Target, a C-type lysozyme inhibitor domain-containing protein from Aureimonas: MYRLFAAAILLAPVAASAAPVELDLPGQVQRTSVAYSCSDGVDRTADYINVGENSLAVVDIDGAPIVFVNVMSGSGARYAARQYVWWSKGDSVTLSDEMKTDDAPVTCTQKKA

Starting nanobody, numbered sequentially: QVQLVESVGGLVQPGDSLRLSCAASGPDSDTYAIAWFRQVPGKEREFVSHINFLGFTYYADSVEGRFTISRDSAKRTVYLQMNTLAPEDTAAYYCAALDGGVYLNRNPAYYASWGQGTLVTVSS

Modelled complex:
Amino acid sequence: MYRLFAAAILLAPVAASAAPVELDLPGQVQRTSVAYSCSDGVDRTADYINVGENSLAVVDIDGAPIVFVNVMSGSGARYAARQYVWWSKGDSVTLSDEMKTDDAPVTCTQKKA
Amino acid sequence: QVQLVESVGGLVQPGDSLRLSCAASGPDSDTYAIAWFRQVPGKEREFVSHINFLGFTYYADSVEGRFTISRDSAKRTVYLQMNTLAPEDTAAYYCAALDGGVYLNRNPAYYASWGQGTLVTVSS
């Protein structure tokens, strides 16, 4: 009477973690965070990130961080992502949705320390 | 438009220091990026240093470690501290302003407003 032992090897699933995306951009990294109080009652923080010739702003939109890229403007610093425009000038920012042109833009003012 | 006025330059010896200032006036002048360029007669303007309205700073390789750019937003003034000056630093120094300049821009053609320039001479 032969007993066959099948050893079941339980392979635990390796949880795939989200890895950060790394960009090979030349130049020195400079970064600052600025906190804003906005007209819609939402406090926002913008992470401004410069790497050499590149200029980005990271801002939460509807609970998700969105990367905005600096683009041409006649005044201030205009950052764009999808339909959104984050337009800073001094202590002031406007957040607008270019697909909702009838809506007033959200206005924000830098929080003083 | 932003108006820019440089401080008086000077004649100095090799190894000396000199501080230039660039006073900005006009509406929203504190929101501009300010750059310094320099020019030797018969040559094109050369990028020296840049500071944006967020306080990010940039330097040409030839001046990094010797020059320091800074901003006093209350006085609407940008300073260029020039240390360890050498004869090759002899030039007319210009400050220039760029509205919306959040990134490094080395090209003088993009700068909308310019100071009249100030001469710095380092004796040979």
């Amino acid at each position: 009477m032969y007993r066959l032992f099948a050893a079941a090897i339980l392979l635990a699933p390796v949880a795939a973690s989200a890895a950060p995306v790394e960009l090979d951009l030349p130049g020195q990294v400079q970064r600052t965070s600025v906190a804003y109080s906005c007209s819609d009652g939402v406090d926002r923080t913008a992470d401004y990130i410069n790497v050499g010739e590149n200029s980005l702003a990271v801002v939460d939109i509807d609970g998700a961080p969105i990367v905005f890229v600096n683009v041409m403007s006649g005044s201030g610093a205009r950052y764009a992502a999808r339909q959104y425009v984050w337009w800073s000038k001094g202590d002031s920012v406007t957040l607008s949705d270019e697909m909702k042109t009838d809506d007033a833009p959200v206005t924000c003012t830098q929080k003083k320390a | 438009q932003v108006q820019l006025v440089e401080s008086v330059g000077g004649l100095v010896q090799p190894g000396d220091s000199l501080r230039l200032s660039c006073a900005a006036s006009g509406p929203d002048s504190d929101t501009y990026a300010i750059a310094w360029f320099r020019q030797v007669p018969g040559k094109e303007r050369e990028f020296v240093s840049h500071i944006n309205f967020l306080g990010f700073t940039y330097y040409a390789d030839s001046v990094e470690g010797r020059f320091t750019i800074s901003r006093d937003s209350a006085k609407r003034t940008v300073y260029l501290q020039m240390n360890t000056l050498a004869p090759e630093d002899t030039a007319a120094y210009y400050c220039a302003a760029l509205d919306g300049g959040v990134y490094l821009n080395r090209n003088p053609a993009y700068y909308a407003s310019w100071g009249q320039g100030t001469l710095v001479t380092v004796s040979s």

All structures and binding effects here were predicted; none of these binders was made or assayed.

## Candidate 1

F56Y/Y58G was predicted to bind much more weakly. In CDR2, Phe56 had rested against target Gln30, Arg31, Thr32, Tyr48 and Asn50, and Tyr58 had hydrogen-bonded to Asn50. No reliable pose emerged, though crowding by the added hydroxyl or loss of Tyr58's bond could be responsible.

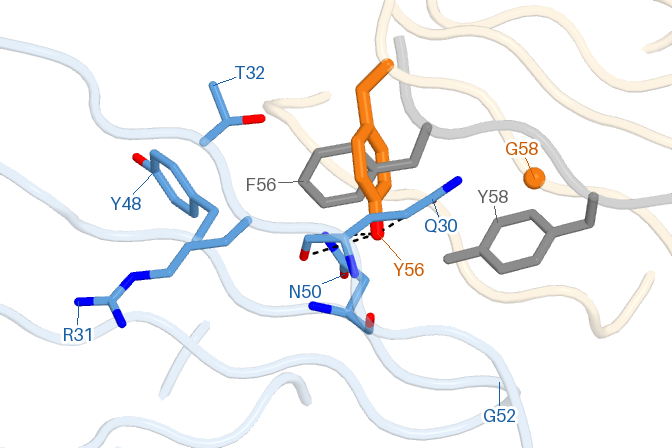
F56Y/Y58G near target Gln30, Thr32 and Asn50, with old side chains gray, new ones orange and target residues blue. Here and below, any dashes link polar atoms that lie close in one sampled model; the discussion ignores those that don't recur across predictions.

## Candidate 2

T57P/D99P was predicted to destabilize the complex severely. Thr57's backbone had hydrogen-bonded to target Gln30, and Asp99 in CDR3 to target Ser75 and Gly76. The pose became uncertain, plausibly because proline restricts the backbone and lacks both an amide hydrogen and a polar side chain.

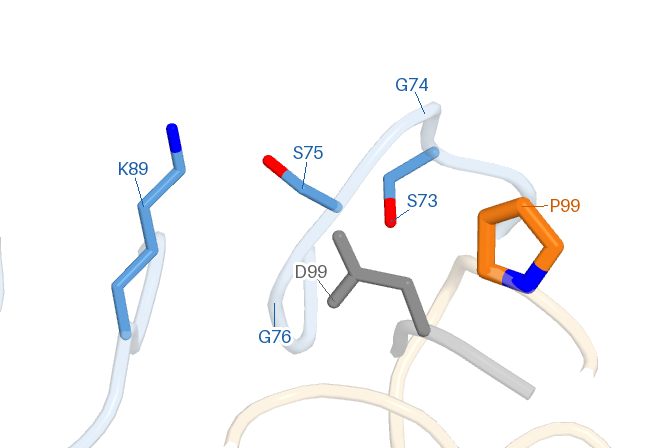
D99P beside target Ser75, Gly76 and Lys89.

## Candidate 3

With D99F/L104Q, predicted binding was far weaker, and the nanobody could not be placed reliably. Phenylalanine could not reproduce Asp99's side-chain hydrogen bonds, a likelier cause than replacing Leu104, which had only grazed target Gly52 and Glu53.

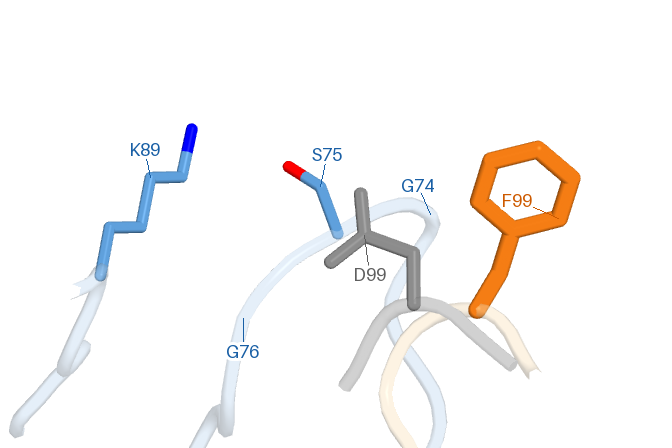
D99F beside target Ser75, Gly76 and Lys89.

## Candidate 4

D28E/F56E was predicted to bind much more weakly. Asp28 in CDR1 had formed a salt bridge with target Lys89, and glutamate kept that charge. Exchanging Phe56's well-packed ring for a carboxylate seemed more disruptive, but no trustworthy pose was available to check.

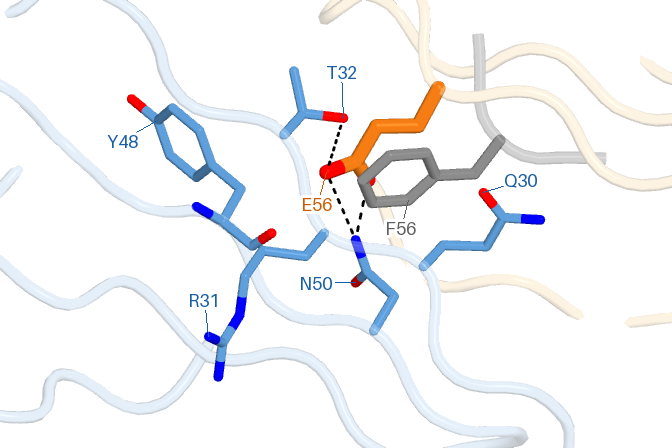
F56E among target Gln30, Thr32, Tyr48 and Asn50.

## Candidate 5

T31Y/V102P/Y103Q was predicted to stabilize the complex and became the parent sequence. Tyr31 lay against target Gly90 and Asp91, where threonine had met Lys89 and Gly90. Pro102 kept valine's backbone hydrogen bond to target Asn50 and leaned on Tyr48. Gln103 took over valine's contacts with target Asn70 and Ala77 and hydrogen-bonded to the Gly76 backbone, whereas Tyr103 had hardly engaged.

This closer CDR3 fit may have outweighed the loss of Asp99's side-chain hydrogen bonds and Leu54's contact with target Tyr48.

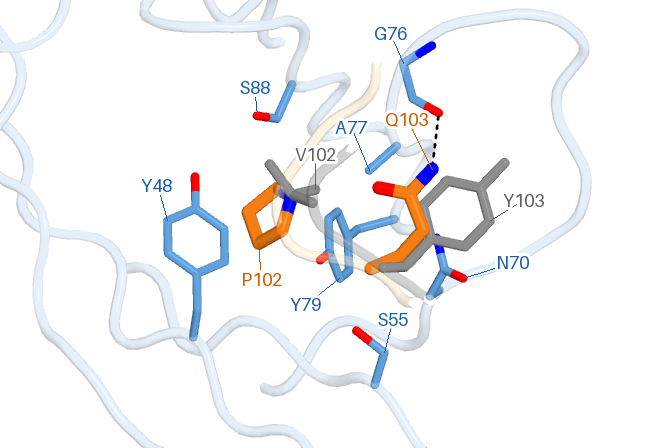
V102P/Y103Q near target Tyr48, Asn70 and Gly76, with the old binder laid onto the new pose.

## Candidate 6

G55N/F56A was predicted to destabilize the complex greatly. Gly55 had skimmed target Gln30, and Asn55 found no lasting partner. Ala56 only brushed target Gln30 and Thr32, probably leaving the space under the former ring unfilled.

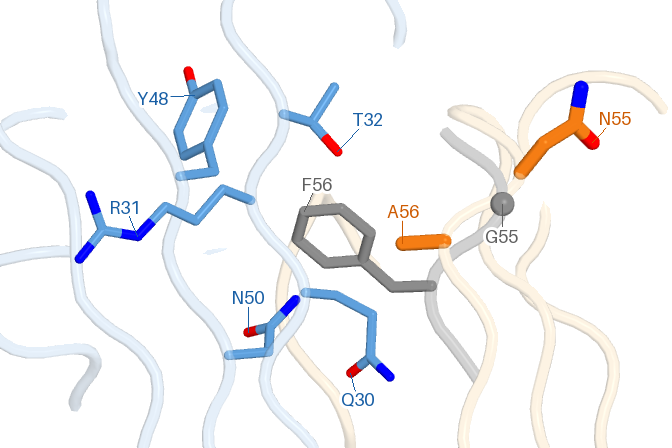
G55N/F56A near target Gln30, Thr32 and Tyr48.

## Candidate 7

For F53I/G101L, predicted binding weakened sharply and no dependable pose was found. Phe53 had rested on target Gly90, while Gly101 lay lightly against target Gly76, Ala77 and Ser88, where leucine may have been hard to accommodate.

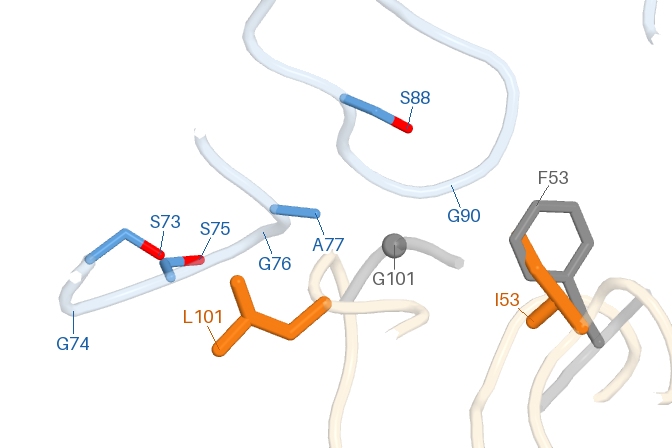
F53I/G101L near target Gly76, Ala77 and Gly90, with the variant laid onto the earlier pose.

## Candidate 8

F56H/Y58L was predicted to bind more tightly and was carried forward. His56 kept phenylalanine's packing against target Gln30 and Arg31 and added hydrogen bonds to Thr32 and Asn50, suggesting that a polar ring suited this patch. Leu58 stayed against target Gly52 but gave up the bond Tyr58 had by then formed to Glu53. Leu54 regained target Tyr48, and Pro102 reached target Tyr79 and Ser88.

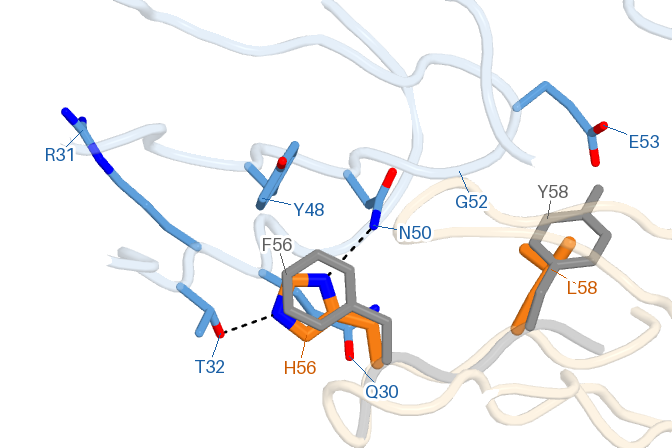
F56H/Y58L near target Thr32, Asn50, Gly52 and Glu53.

## Candidate 9

L54V/L58E was predicted to bind far more weakly, with no credible pose. Valine may have been too short to replace Leu54 against target Thr32 and Tyr48. Glu58, replacing the leucine at target Gly52, may also have been repelled by neighbouring Glu53.

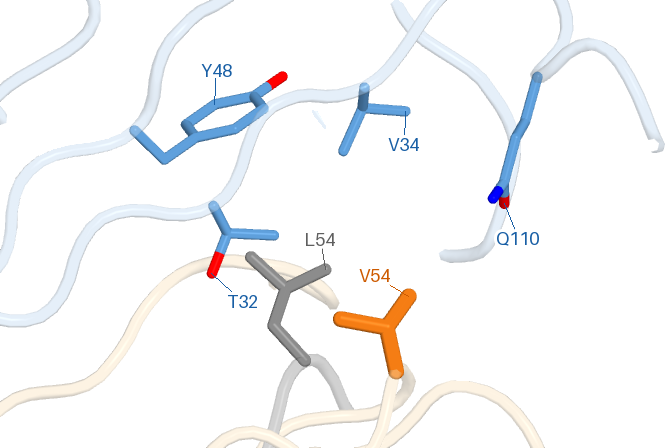
L54V near target Thr32, Val34 and Tyr48.

## Candidate 10

Y31T/Q103Y, a partial return to the starting sequence, was predicted to destabilize the complex. Thr31 kept target Gly90 but lost Tyr31's contact with Asp91 and its hydrogen bond to Lys112. Tyr103 still met target Asn70 and Ala77, without the bonds to Gly76 and Tyr79. At least one of Tyr31 and Gln103 therefore appeared to help.

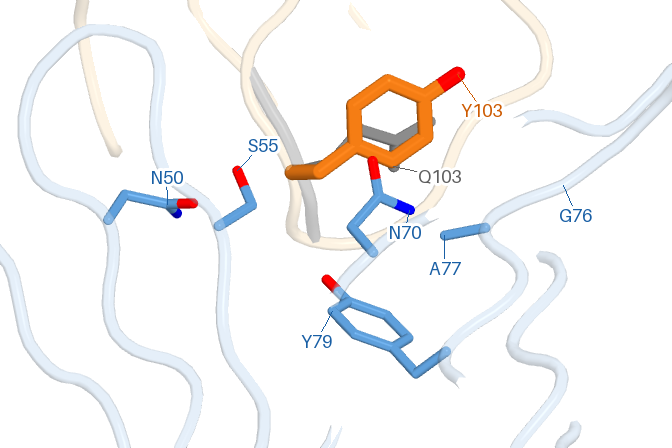
Q103Y near target Asn70, Gly76, Ala77 and Tyr79.

## Candidate 11

G100D/Y110R was predicted to bind more weakly. Both positions had been marginal, and now Asp100 pressed against target Gly76 while Arg110 hydrogen-bonded to the target Ser73 backbone. However, the backbone bonds from Gln103 to target Tyr79 and from Leu104 to target Ser55 disappeared, suggesting that CDR3 had shifted unfavorably.

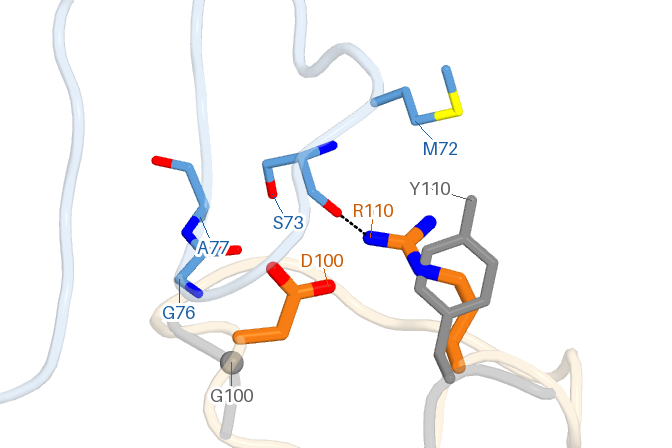
G100D/Y110R near target Met72, Ser73 and Gly76.

## Candidate 12

F53W/H56N/L104S was predicted to destabilize the complex substantially. Trp53 settled against target Gln110, which phenylalanine had only grazed. Asn56 kept histidine's hydrogen bonds but lost target Arg31, Ser104 lost leucine's packing against target Asn50, and Leu54 traded target Tyr48 for Val34. Preserving hydrogen bonds apparently did not make up for the lost packing.

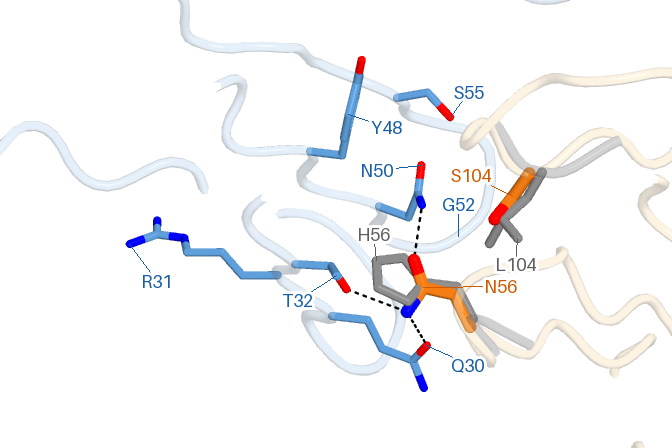
H56N/L104S near target Arg31, Thr32, Asn50 and Ser55.

## Candidate 13

H56D/D99P/L104F was predicted to bind much more weakly, and its pose was unresolved. Aspartate replaced the histidine ring at target Thr32 and Asn50, and phenylalanine replaced the leucine against Asn50. Pro99 removed a salt bridge to target Lys89 and may have disturbed the backbone bond to Gly76.

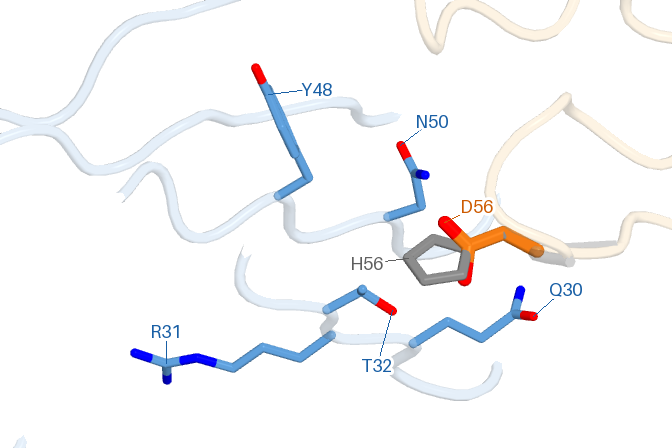
H56D near target Thr32 and Asn50, with the variant laid onto the earlier pose.

## Candidate 14

Predicted binding was weaker with F53L/L104F. Leu53 remained peripheral at target Gly90, and Phe104 kept leucine's contacts with target Asn50 and Ser55. Apart from Gln103 losing its backbone bond to target Tyr79, the contacts offered little explanation.

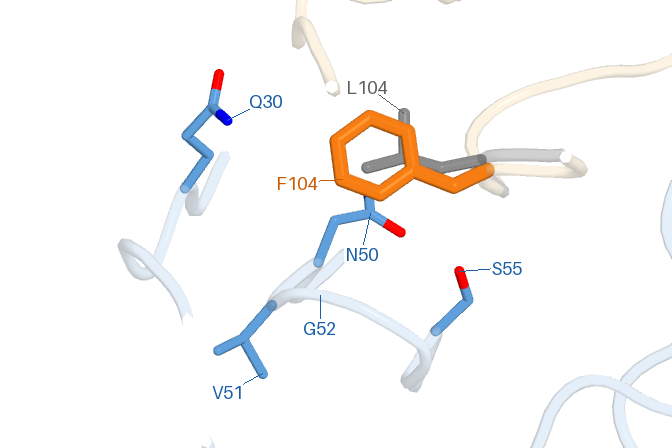
L104F near target Asn50, Gly52 and Ser55.

## Candidate 15

G101S/Q103E/L104S was predicted to destabilize the complex. Ser101 lost glycine's light contact with the target, although Ser104 held on to target Asn50 and Ser55. Glu103 kept target Asn70 but lost Gly76, Ala77 and Tyr79, perhaps because a carboxylate cannot donate a hydrogen bond to a backbone carbonyl as glutamine can.

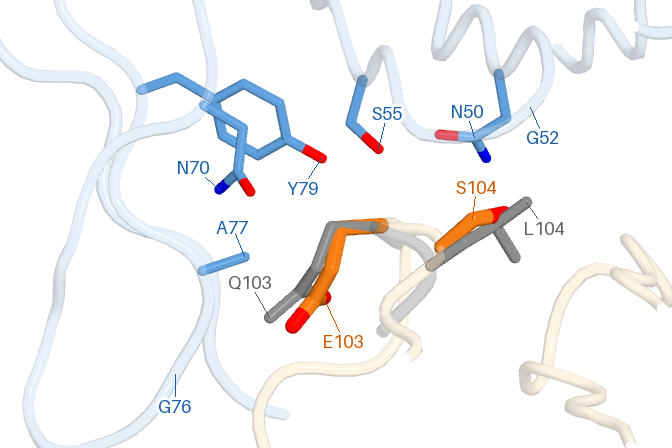
Q103E/L104S near target Asn50, Ser55, Asn70 and Gly76.

## Candidate 16

T57Y/G101I was predicted to bind more weakly. Tyr57 kept the backbone bond to target Gln30, packed against that residue and hydrogen-bonded to Gln28. Ile101 pressed on target Gly76 and Ala77, but Asp99 and Gln103 both lost their bonds to Gly76, as if the added bulk had displaced the loop.

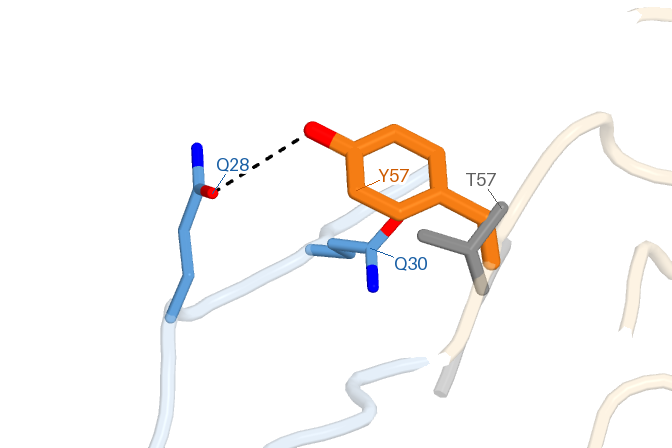
T57Y beside target Gln28 and Gln30.

## Candidate 17

T57H/Q103K was predicted to bind more tightly and became the parent sequence. His57 preserved threonine's backbone bond to target Gln30 and added packing there. Lys103, also a long hydrogen-bond donor, retained glutamine's contacts with target Asn70, Ala77 and the Gly76 backbone. Backbone bonds to target Tyr79 and Ser55 were lost, so the contacts only partly explained the gain.

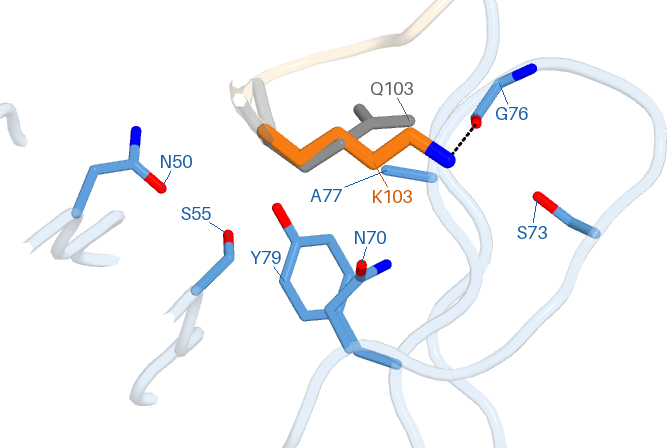
Q103K near target Asn70, Gly76 and Ala77.

## Candidate 18

L54I/G101L was predicted to destabilize the complex strongly. Ile54 kept leucine's contacts with target Thr32 and Tyr48. Leu101 pushed against target Gly76 and Ala77, and Asp99 and Lys103 lost their bonds to Gly76. Despite new contacts elsewhere, this again suggested too little room at binder position 101.

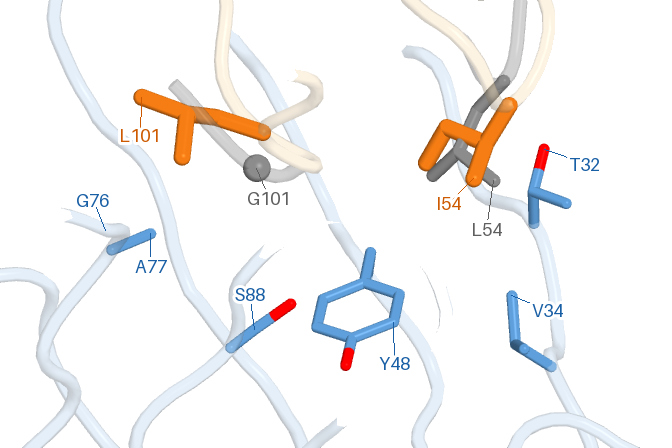
L54I/G101L near target Thr32, Tyr48, Gly76 and Ala77.

## Candidate 19

Y31S/F53R/H56N was predicted to bind far more weakly. Arg53 improved on phenylalanine's slight contact, hydrogen-bonding to target Gly90 and Gln110. However, Ser31 lost the bond to target Lys112 and most of tyrosine's packing, and Asn56 again lost target Arg31. Leu54, His57 and Leu58 also shed contacts, suggesting a looser CDR2.

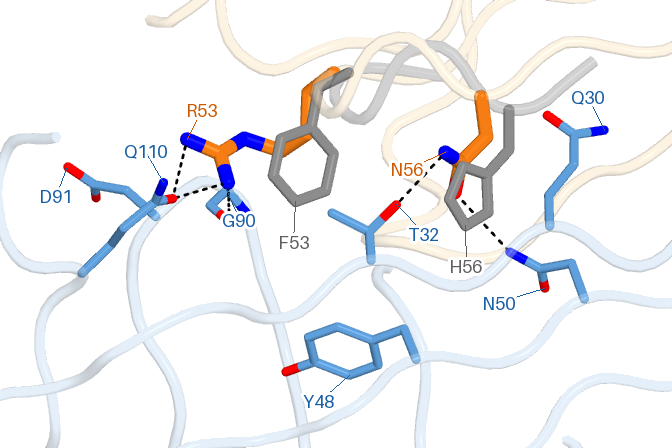
F53R/H56N near target Thr32, Asn50, Gly90 and Gln110.

## Final design

Candidate 17 was the best overall, with a confidently modelled interface and much tighter predicted binding than the start. It carried T31Y/F56H/T57H/Y58L/V102P/Y103K.

Final sequence: QVQLVESVGGLVQPGDSLRLSCAASGPDSDYYAIAWFRQVPGKEREFVSHINFLGHHLYADSVEGRFTISRDSAKRTVYLQMNTLAPEDTAAYYCAALDGGPKLNRNPAYYASWGQGTLVTVSS

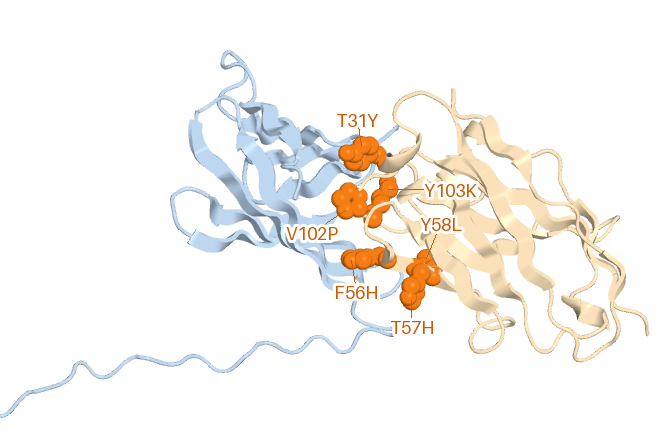
The final complex, with the target pale blue, the binder pale orange and side chains that differ from the start as orange spheres.

## What the target wanted

Mutations always came in groups, so individual preferences are inferred. In CDR2, the predictions favored a compact polar ring at binder position 56, hydrogen-bonding to target Thr32 and Asn50. Around it were Leu54 against target Thr32 and Tyr48, His57 with a backbone bond to target Gln30, and Leu58 against target Gly52.

In CDR3, they favored Pro102 against target Tyr48, Tyr79 and Ser88, and a long donor such as lysine or glutamine at 103, reaching the target Gly76 backbone. Asp99 also bonded to Gly76, Leu104 covered target Asn50, and Arg106 formed a salt bridge with target Glu53. In CDR1, tyrosine at 31 reached target Asp91 and Lys112, which smaller residues largely missed.

The predictions argued against small or acidic residues at binder position 56, acids at 58 or 103, and replacing Phe53, Leu54, Asp99, Gly101 or Leu104. New contacts did not pay when they came at the cost of CDR2 packing or CDR3's hold on target Gly76.